Interviewer: The target is an NAD(P)-binding domain-containing protein from Prochlorococcus, with this sequence: MKIAITGASGKTGYRITEEAVKKGIKVKQIVRKNSKIPKNLKNTETFRISLDNKVALDKALENVDALIIATGARASLDLTGPAKVDALGVYRQLQSCKRVGIKRVILVSSLCTGKFFHPLNLFGLILIWKKIGENFLKNQNFDWTIIRPGGLKEIEKIKDENIDYSKEDTQFKGSIPRRLVAKCCIDSLSNKQSFNKTIEVTSSSENKKVSFKKAMQNI

The starting design is a 93-residue minibinder: GLSPEEAEALREEASRVFARSVSDEAVMAMAKLLEDIAEELAKEDSDAANLVLEVAREVAEFFFYDPEIEIEDEGGEVTITITLRPREGRRRR

A model of the two together, with the target as the first chain:
């Protein structure tokens, strides 16, 4: 199995790449021209392109079985950033998938996507634009999965972090280590019960431990 | 403590209070961004543009506006204009 990951040099994206490589999955890292690649991933195939370059993107996405979209606007004073990244950027990637024949797409989104009453919307309506990106994916003929994580944490020690997997619009607070989000992305790749589902994820030491496979039977 | 049902009702009421408090200028800025994205998409994909416009209607209605969406196609150039009319419950100037 060979996959492409956009946003692969980002905090969530590089962890997705690491988890994929650990499972023997071949990865194309799709990053911006000047992105820094972690030392342990420098020998993994890398494409340094702009997502606005249709020809370069199509070439980068050739001959892969799935795309994981881990791009996302950072909170900033650029109020147009989320529209460009979380809506147009997602749209451009999906159009490329259609042109090159990729049918399996996983999108990393966010909890409370589409909620107008949320502090994150102070950063250029980020949750609204993420909803638009999700809608682009849902309304095209893909085997899609949307993963909506809670507040992202940098911790790598996840032993006591048990994931709460739930249906769309059922979780409104909570957080999760980026490492666990990466594991969810990889677990969903070939799990057909995760196809065409929006999966909300948070973690806590107080949650019951449940495998991804078993959780998908109840969503 | 509050029951789950009571907590949800309070969140919904807080949402409505928030929506009424956001300035007309802020809502218009949001509409302009949606307009610009829809216009760009309409050049090549009217279905994608319509998905953006569906969200624009939801945004306007959430903030207590009636949206009017006009689409002009003159000489192959598509212009989309979102006009917002205040609803009952919207703070007036």

What does the binding site look like?

Designer: Target helices supply a largely hydrophobic surface, including L88, Y91, L125, I128, W129, I132 and F136, and loops add F116, F117, L122, F123 and F172. Among them lie polar target residues such as K84, K115, K131, N135 and N139. All the structures and effects here come from a prediction model, so real binding may differ.

Interviewer: Take R11Y, in helix 1 of the binder. The starting design has no reliable placement on the target, so R11 has no contacts to assign. Does the binder bind better with this mutation?

Designer: Yes, it is predicted to bind better. Y11 rests against target K115 and hydrogen bonds to the backbone of target F117. A rigid ring with a polar tip probably locates the helix better than a flexible arginine near a lysine. This design becomes the parent sequence, the best so far and the basis for comparison.

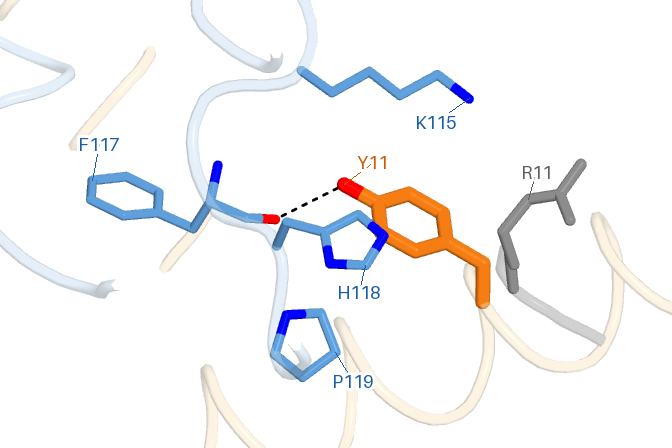
R11Y is shown near target K115, F117 and P119, with the old side chain gray, the new one orange and target residues blue. Throughout, dashed lines are the polar contacts of just the one model drawn; the text counts only contacts that most of the models share.

Interviewer: Binder V52, in helix 3, sits against target I132 and F136. Is V52K favourable or unfavourable for binding?

Designer: Strongly unfavourable, by prediction. The binder no longer has a dependable pose. Lysine probably brings a charge into a hydrophobic spot where little water can reach it. The parent sequence keeps valine.

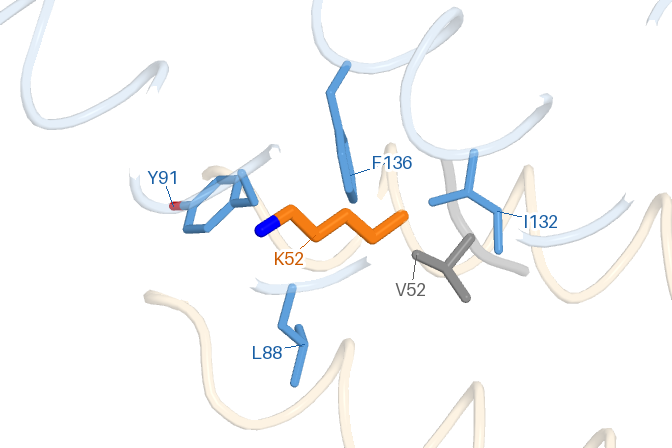
V52K is laid onto the earlier design's pose, beside target L88, Y91, I132 and F136.

Interviewer: D45, in a binder loop, touches target Y91 and hydrogen bonds to it. Does binding get worse or better with D45R?

Designer: Much worse, the model predicts, and the binder's placement becomes uncertain. Aspartate can accept a hydrogen bond from the tyrosine hydroxyl, a role the long, positive arginine is unlikely to fill. D45 stays.

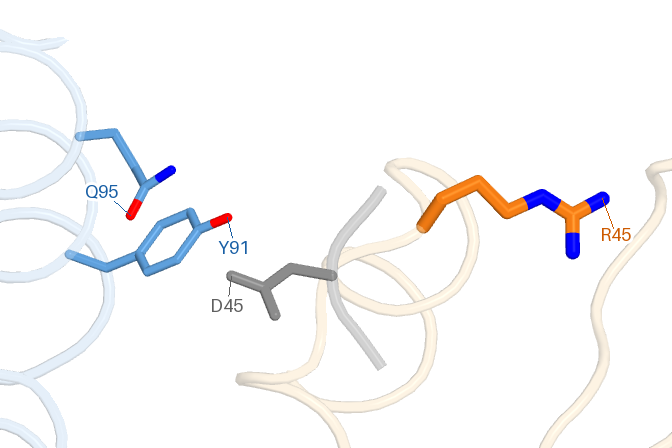
D45R appears with target Y91 and Q95.

Interviewer: Binder F63, in helix 3, makes no lasting contact with the target. Is F63W an improvement or a regression over the parent sequence?

Designer: A predicted regression, so it is dropped. Tryptophan makes no lasting contact either, although binder F18 gains one with target L122. The contacts don't explain the decline.

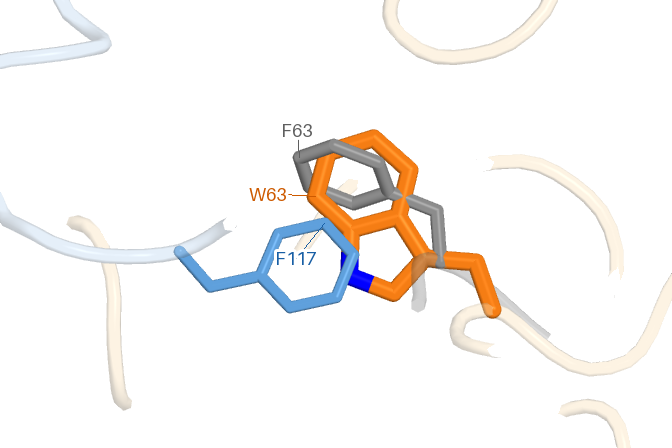
F63W is shown with target F117.

Interviewer: Binder I37, in helix 2, lies against target L88 and W129. Is I37T tolerated without loss of affinity?

Designer: Yes, and predicted affinity even improves greatly. Threonine touches the same residues, so the contacts alone give no reason. A smaller, partly polar side chain may suit a spot close to target K84. The parent sequence now carries R11Y/I37T.

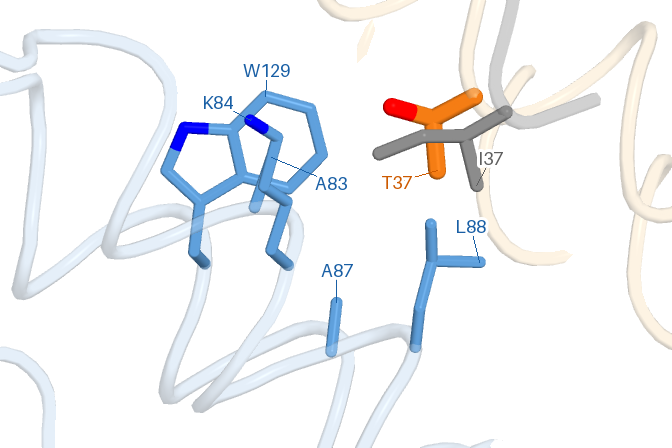
I37T is shown among target K84, A87, L88 and W129.

Interviewer: Return to binder D45 and its hydrogen bond with target Y91. Compared with the parent sequence, does D45L improve binding?

Designer: No, predicted binding declines sharply, and no trustworthy pose remains. Leucine is roughly aspartate's shape, but its side chain cannot hydrogen bond. Together with D45R, this suggests that the polar interaction matters, and aspartate is retained.

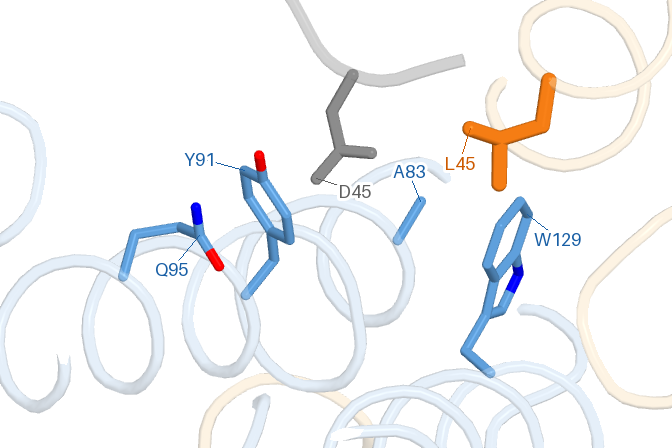
D45L is overlaid on the earlier design's pose, with target Y91 and Q95.

Interviewer: Binder E58, in helix 3, contacts target F116 and forms a salt bridge with target K131. Does the binder do better with E58D?

Designer: No, predicted binding is about the same. The shorter aspartate still touches F116 but loses the salt bridge, which suggests that this charge pair contributes little. The parent sequence keeps E58.

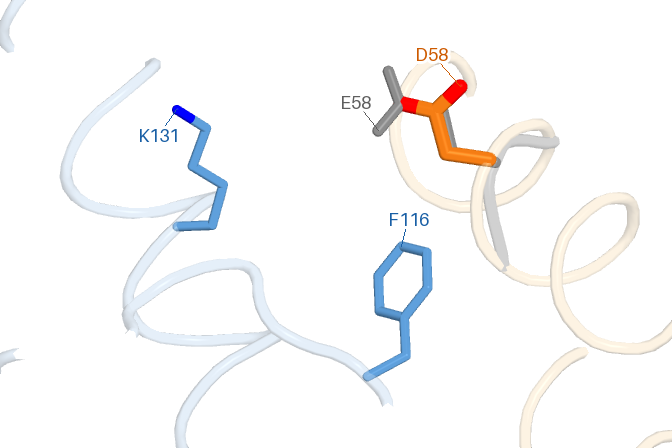
E58D appears beside target F116 and K131.

Interviewer: Binder L51, also in helix 3, leans on target F136 and N139. Is L51A favourable or unfavourable?

Designer: Unfavourable in the prediction, so leucine stays. Alanine touches target N135 and F136, and its backbone hydrogen bonds to N135. Binder T37 trades contact with target L88 for a hydrogen bond to target K84, binder E54 bonds to target N139, and binder V55 meets target K131. These gains apparently cannot replace leucine's hydrophobic bulk.

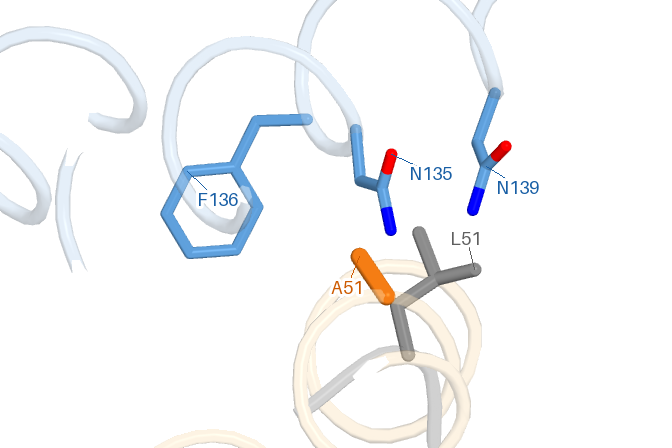
L51A is shown with target N135, F136 and N139.

Interviewer: V52E replaces the binder valine that rests on target I132 and F136. Does binding get worse or better?

Designer: It is expected to get far worse. Glutamate touches target W129 and I132 but leaves F136. As with lysine, the likely cost is burying a charge, so neither sign seems suitable. The mutation is set aside.

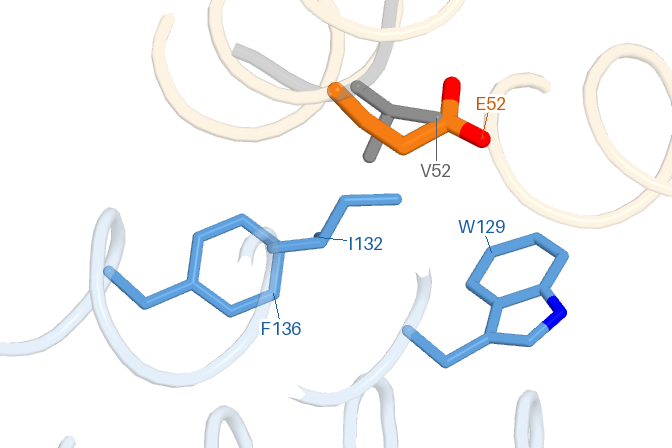
V52E appears with target W129, I132 and F136.

Interviewer: V52W puts an aromatic residue in that same place by target I132 and F136. Is this design an improvement or a regression?

Designer: A large computed regression. Tryptophan keeps those contacts and reaches target A87 and W129, but the pose shifts. Binder Y11 and A14 lose target F117, including Y11's backbone hydrogen bond, while binder Y11, E12 and F18 pick up target P119, F117 and L122, respectively. The ring is probably too bulky to fit without disturbing helix 1's contacts. V52 remains.

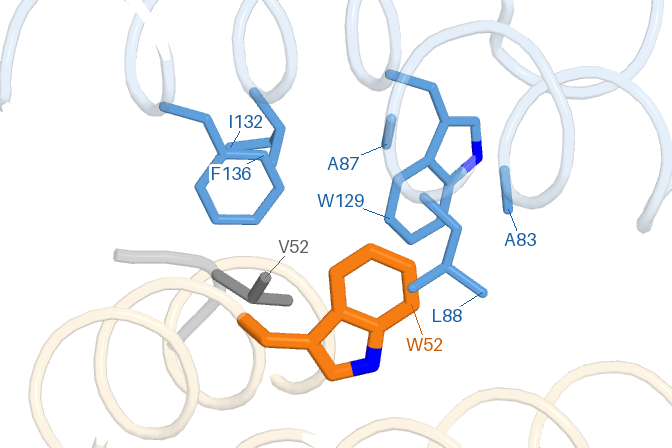
V52W is shown among target A87, W129, I132 and F136.

Interviewer: Binder L33, in helix 2, touches target T80 and W129. Is L33Y tolerated without loss of affinity?

Designer: No, predicted affinity falls a long way. Tyrosine keeps W129 and exchanges T80 for target K84 and L125. Nearby, binder T37 leaves target L88 to touch and hydrogen bond to K84. The larger ring may crowd this part of the interface, and the parent sequence keeps leucine.

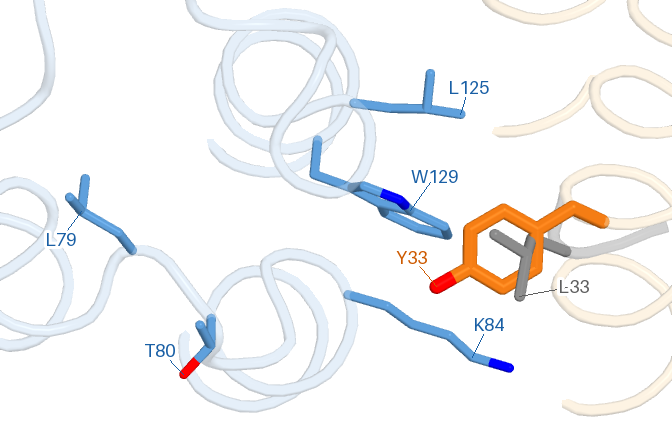
L33Y appears with target T80, K84, L125 and W129.

Interviewer: Binder M30, in helix 2, rests on target L125. Compared with the parent sequence, does M30I improve binding?

Designer: Yes, modelled binding improves. Isoleucine still meets L125, and binder T37 switches from target L88 to K84, with a hydrogen bond. That bond also appears with L51A and L33Y, so it is no guarantee of a gain. Perhaps the less flexible isoleucine gives up less freedom on binding. M30I joins the parent sequence.

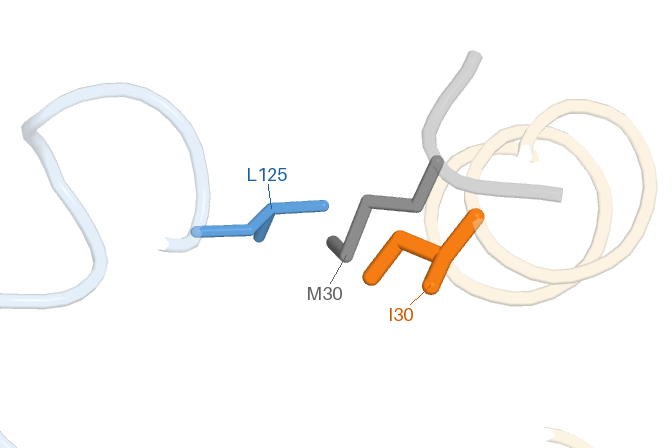
M30I is shown beside target L125.

Interviewer: Binder V17, in helix 1, has no persistent contact with the target. Does the binder bind better with V17E?

Designer: Yes, better, according to the prediction. Glutamate has no persistent contact either, so the interface offers no direct explanation. It generally suits helices better than valine and may steady the binder itself. V17E is carried forward.

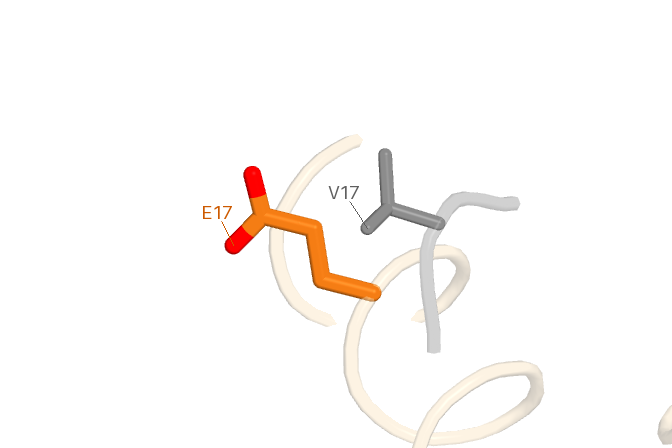
V17E is shown with no target residue close enough to draw.

Interviewer: Binder A7, in helix 1, touches target F172. Is A7I favourable or unfavourable for binding?

Designer: Unfavourable, as modelled. Isoleucine loses steady contact with F172, although binder E58 gains a salt bridge with target K131. A small side chain probably lets the helix approach the ring more closely, and alanine stays.

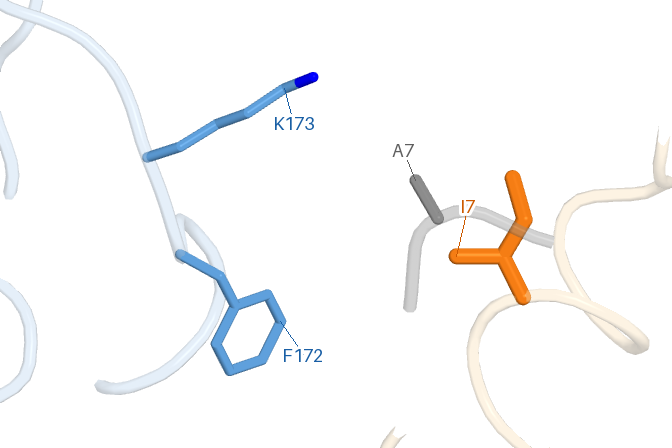
A7I appears with target F172 and K173.

Interviewer: In the current parent sequence, binder L51 still contacts target F136 and N139. With M30I/V17E present, does L51A make binding worse or better?

Designer: Far worse in this prediction. Alanine again touches target N135 and F136, with a backbone hydrogen bond to N135, and binder E54 gains hydrogen bonds to target N135 and N139. In both backgrounds, added polar contacts seem a poor substitute for leucine's packing. L51 is kept.

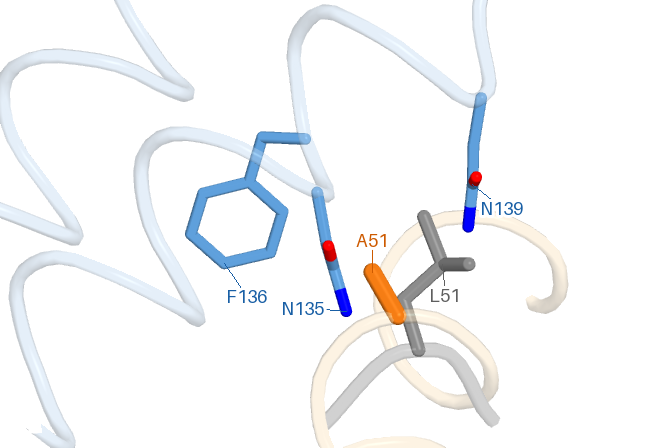
L51A is drawn beside target N135, F136 and N139.

Interviewer: Binder F18, in helix 1, nestles against target F117, L122 and F123. Is F18W an improvement or a regression?

Designer: A large predicted regression. Tryptophan holds only F117, and binder A14 loses its contact with that residue. The wider ring probably cannot settle into the space this target loop offers. Phenylalanine remains.

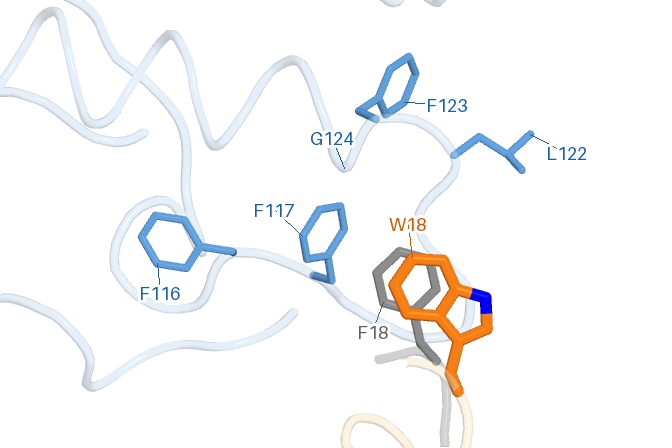
F18W is shown among target F116, F117, L122 and F123.

Interviewer: Binder Y11 now contacts target K115, F117, P119 and F172, and hydrogen bonds to the F117 backbone. Is Y11Q tolerated without loss of affinity?

Designer: No, computed affinity drops. Glutamine touches only F172, the hydrogen bond disappears, and binder F62 loses target F117. Since arginine also fares worse here, the position seems to need tyrosine's ring as well as a polar tip. Y11 stays.

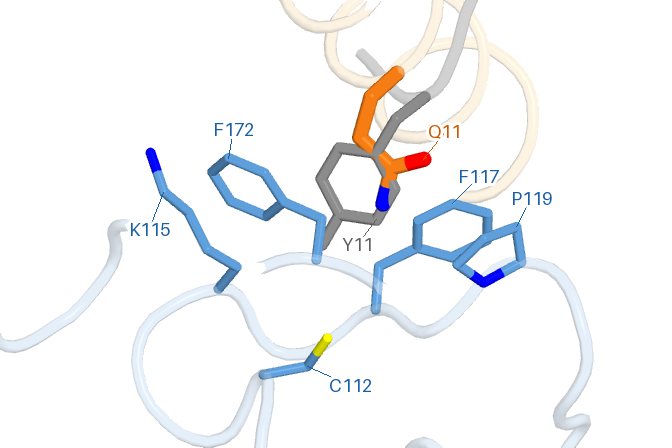
Y11Q appears with target K115, F117, P119 and F172.

Interviewer: Which design comes out best overall?

Designer: The one carrying R11Y/V17E/M30I/I37T. It is predicted to bind far better than the start, with a confidently modelled interface. Its sequence is: GLSPEEAEALYEEASREFARSVSDEAVMAIAKLLEDTAEELAKEDSDAANLVLEVAREVAEFFFYDPEIEIEDEGGEVTITITLRPREGRRRR

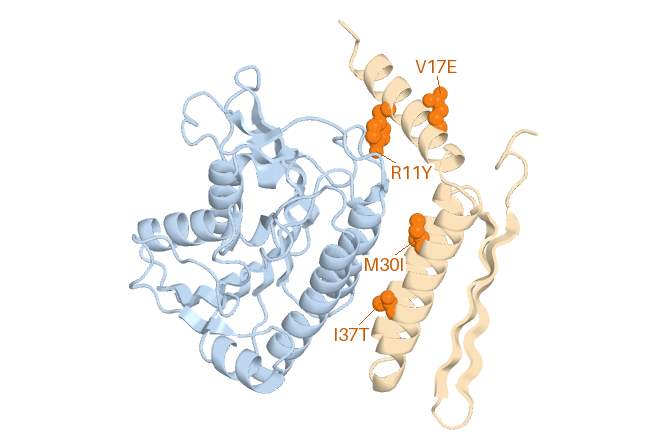
The whole final complex shows the target in pale blue and the binder in pale orange, with side chains that differ from the start as orange spheres.

Interviewer: What does this target want from a binder?

Designer: The predictions favour closely fitted hydrophobic side chains, supported by well-placed hydrogen bonds. In binder helix 1, that means tyrosine at 11 to reach the backbone of target F117, phenylalanine at 18 against target F117, L122 and F123, and a small alanine at 7 beside target F172. Glutamate is preferred to valine at 17, away from the interface.

In binder helix 2, they favour isoleucine at 30 on target L125, leucine at 33 on target W129, and the small, polar threonine at 37 by target K84 and W129. The binder loop does best with aspartate at 45, bonded to target Y91. In helix 3, leucine at 51 and valine at 52 cover target F136, with the valine also on target I132, while binder position 58 accepts either acidic residue.

The predictions argue against a charge at binder position 52, bulkier side chains at 7, 18, 33, 52 or 63, trimming L51, and giving up the hydrogen bonds of Y11 or D45. They favour a side chain that fits over one that merely adds contacts.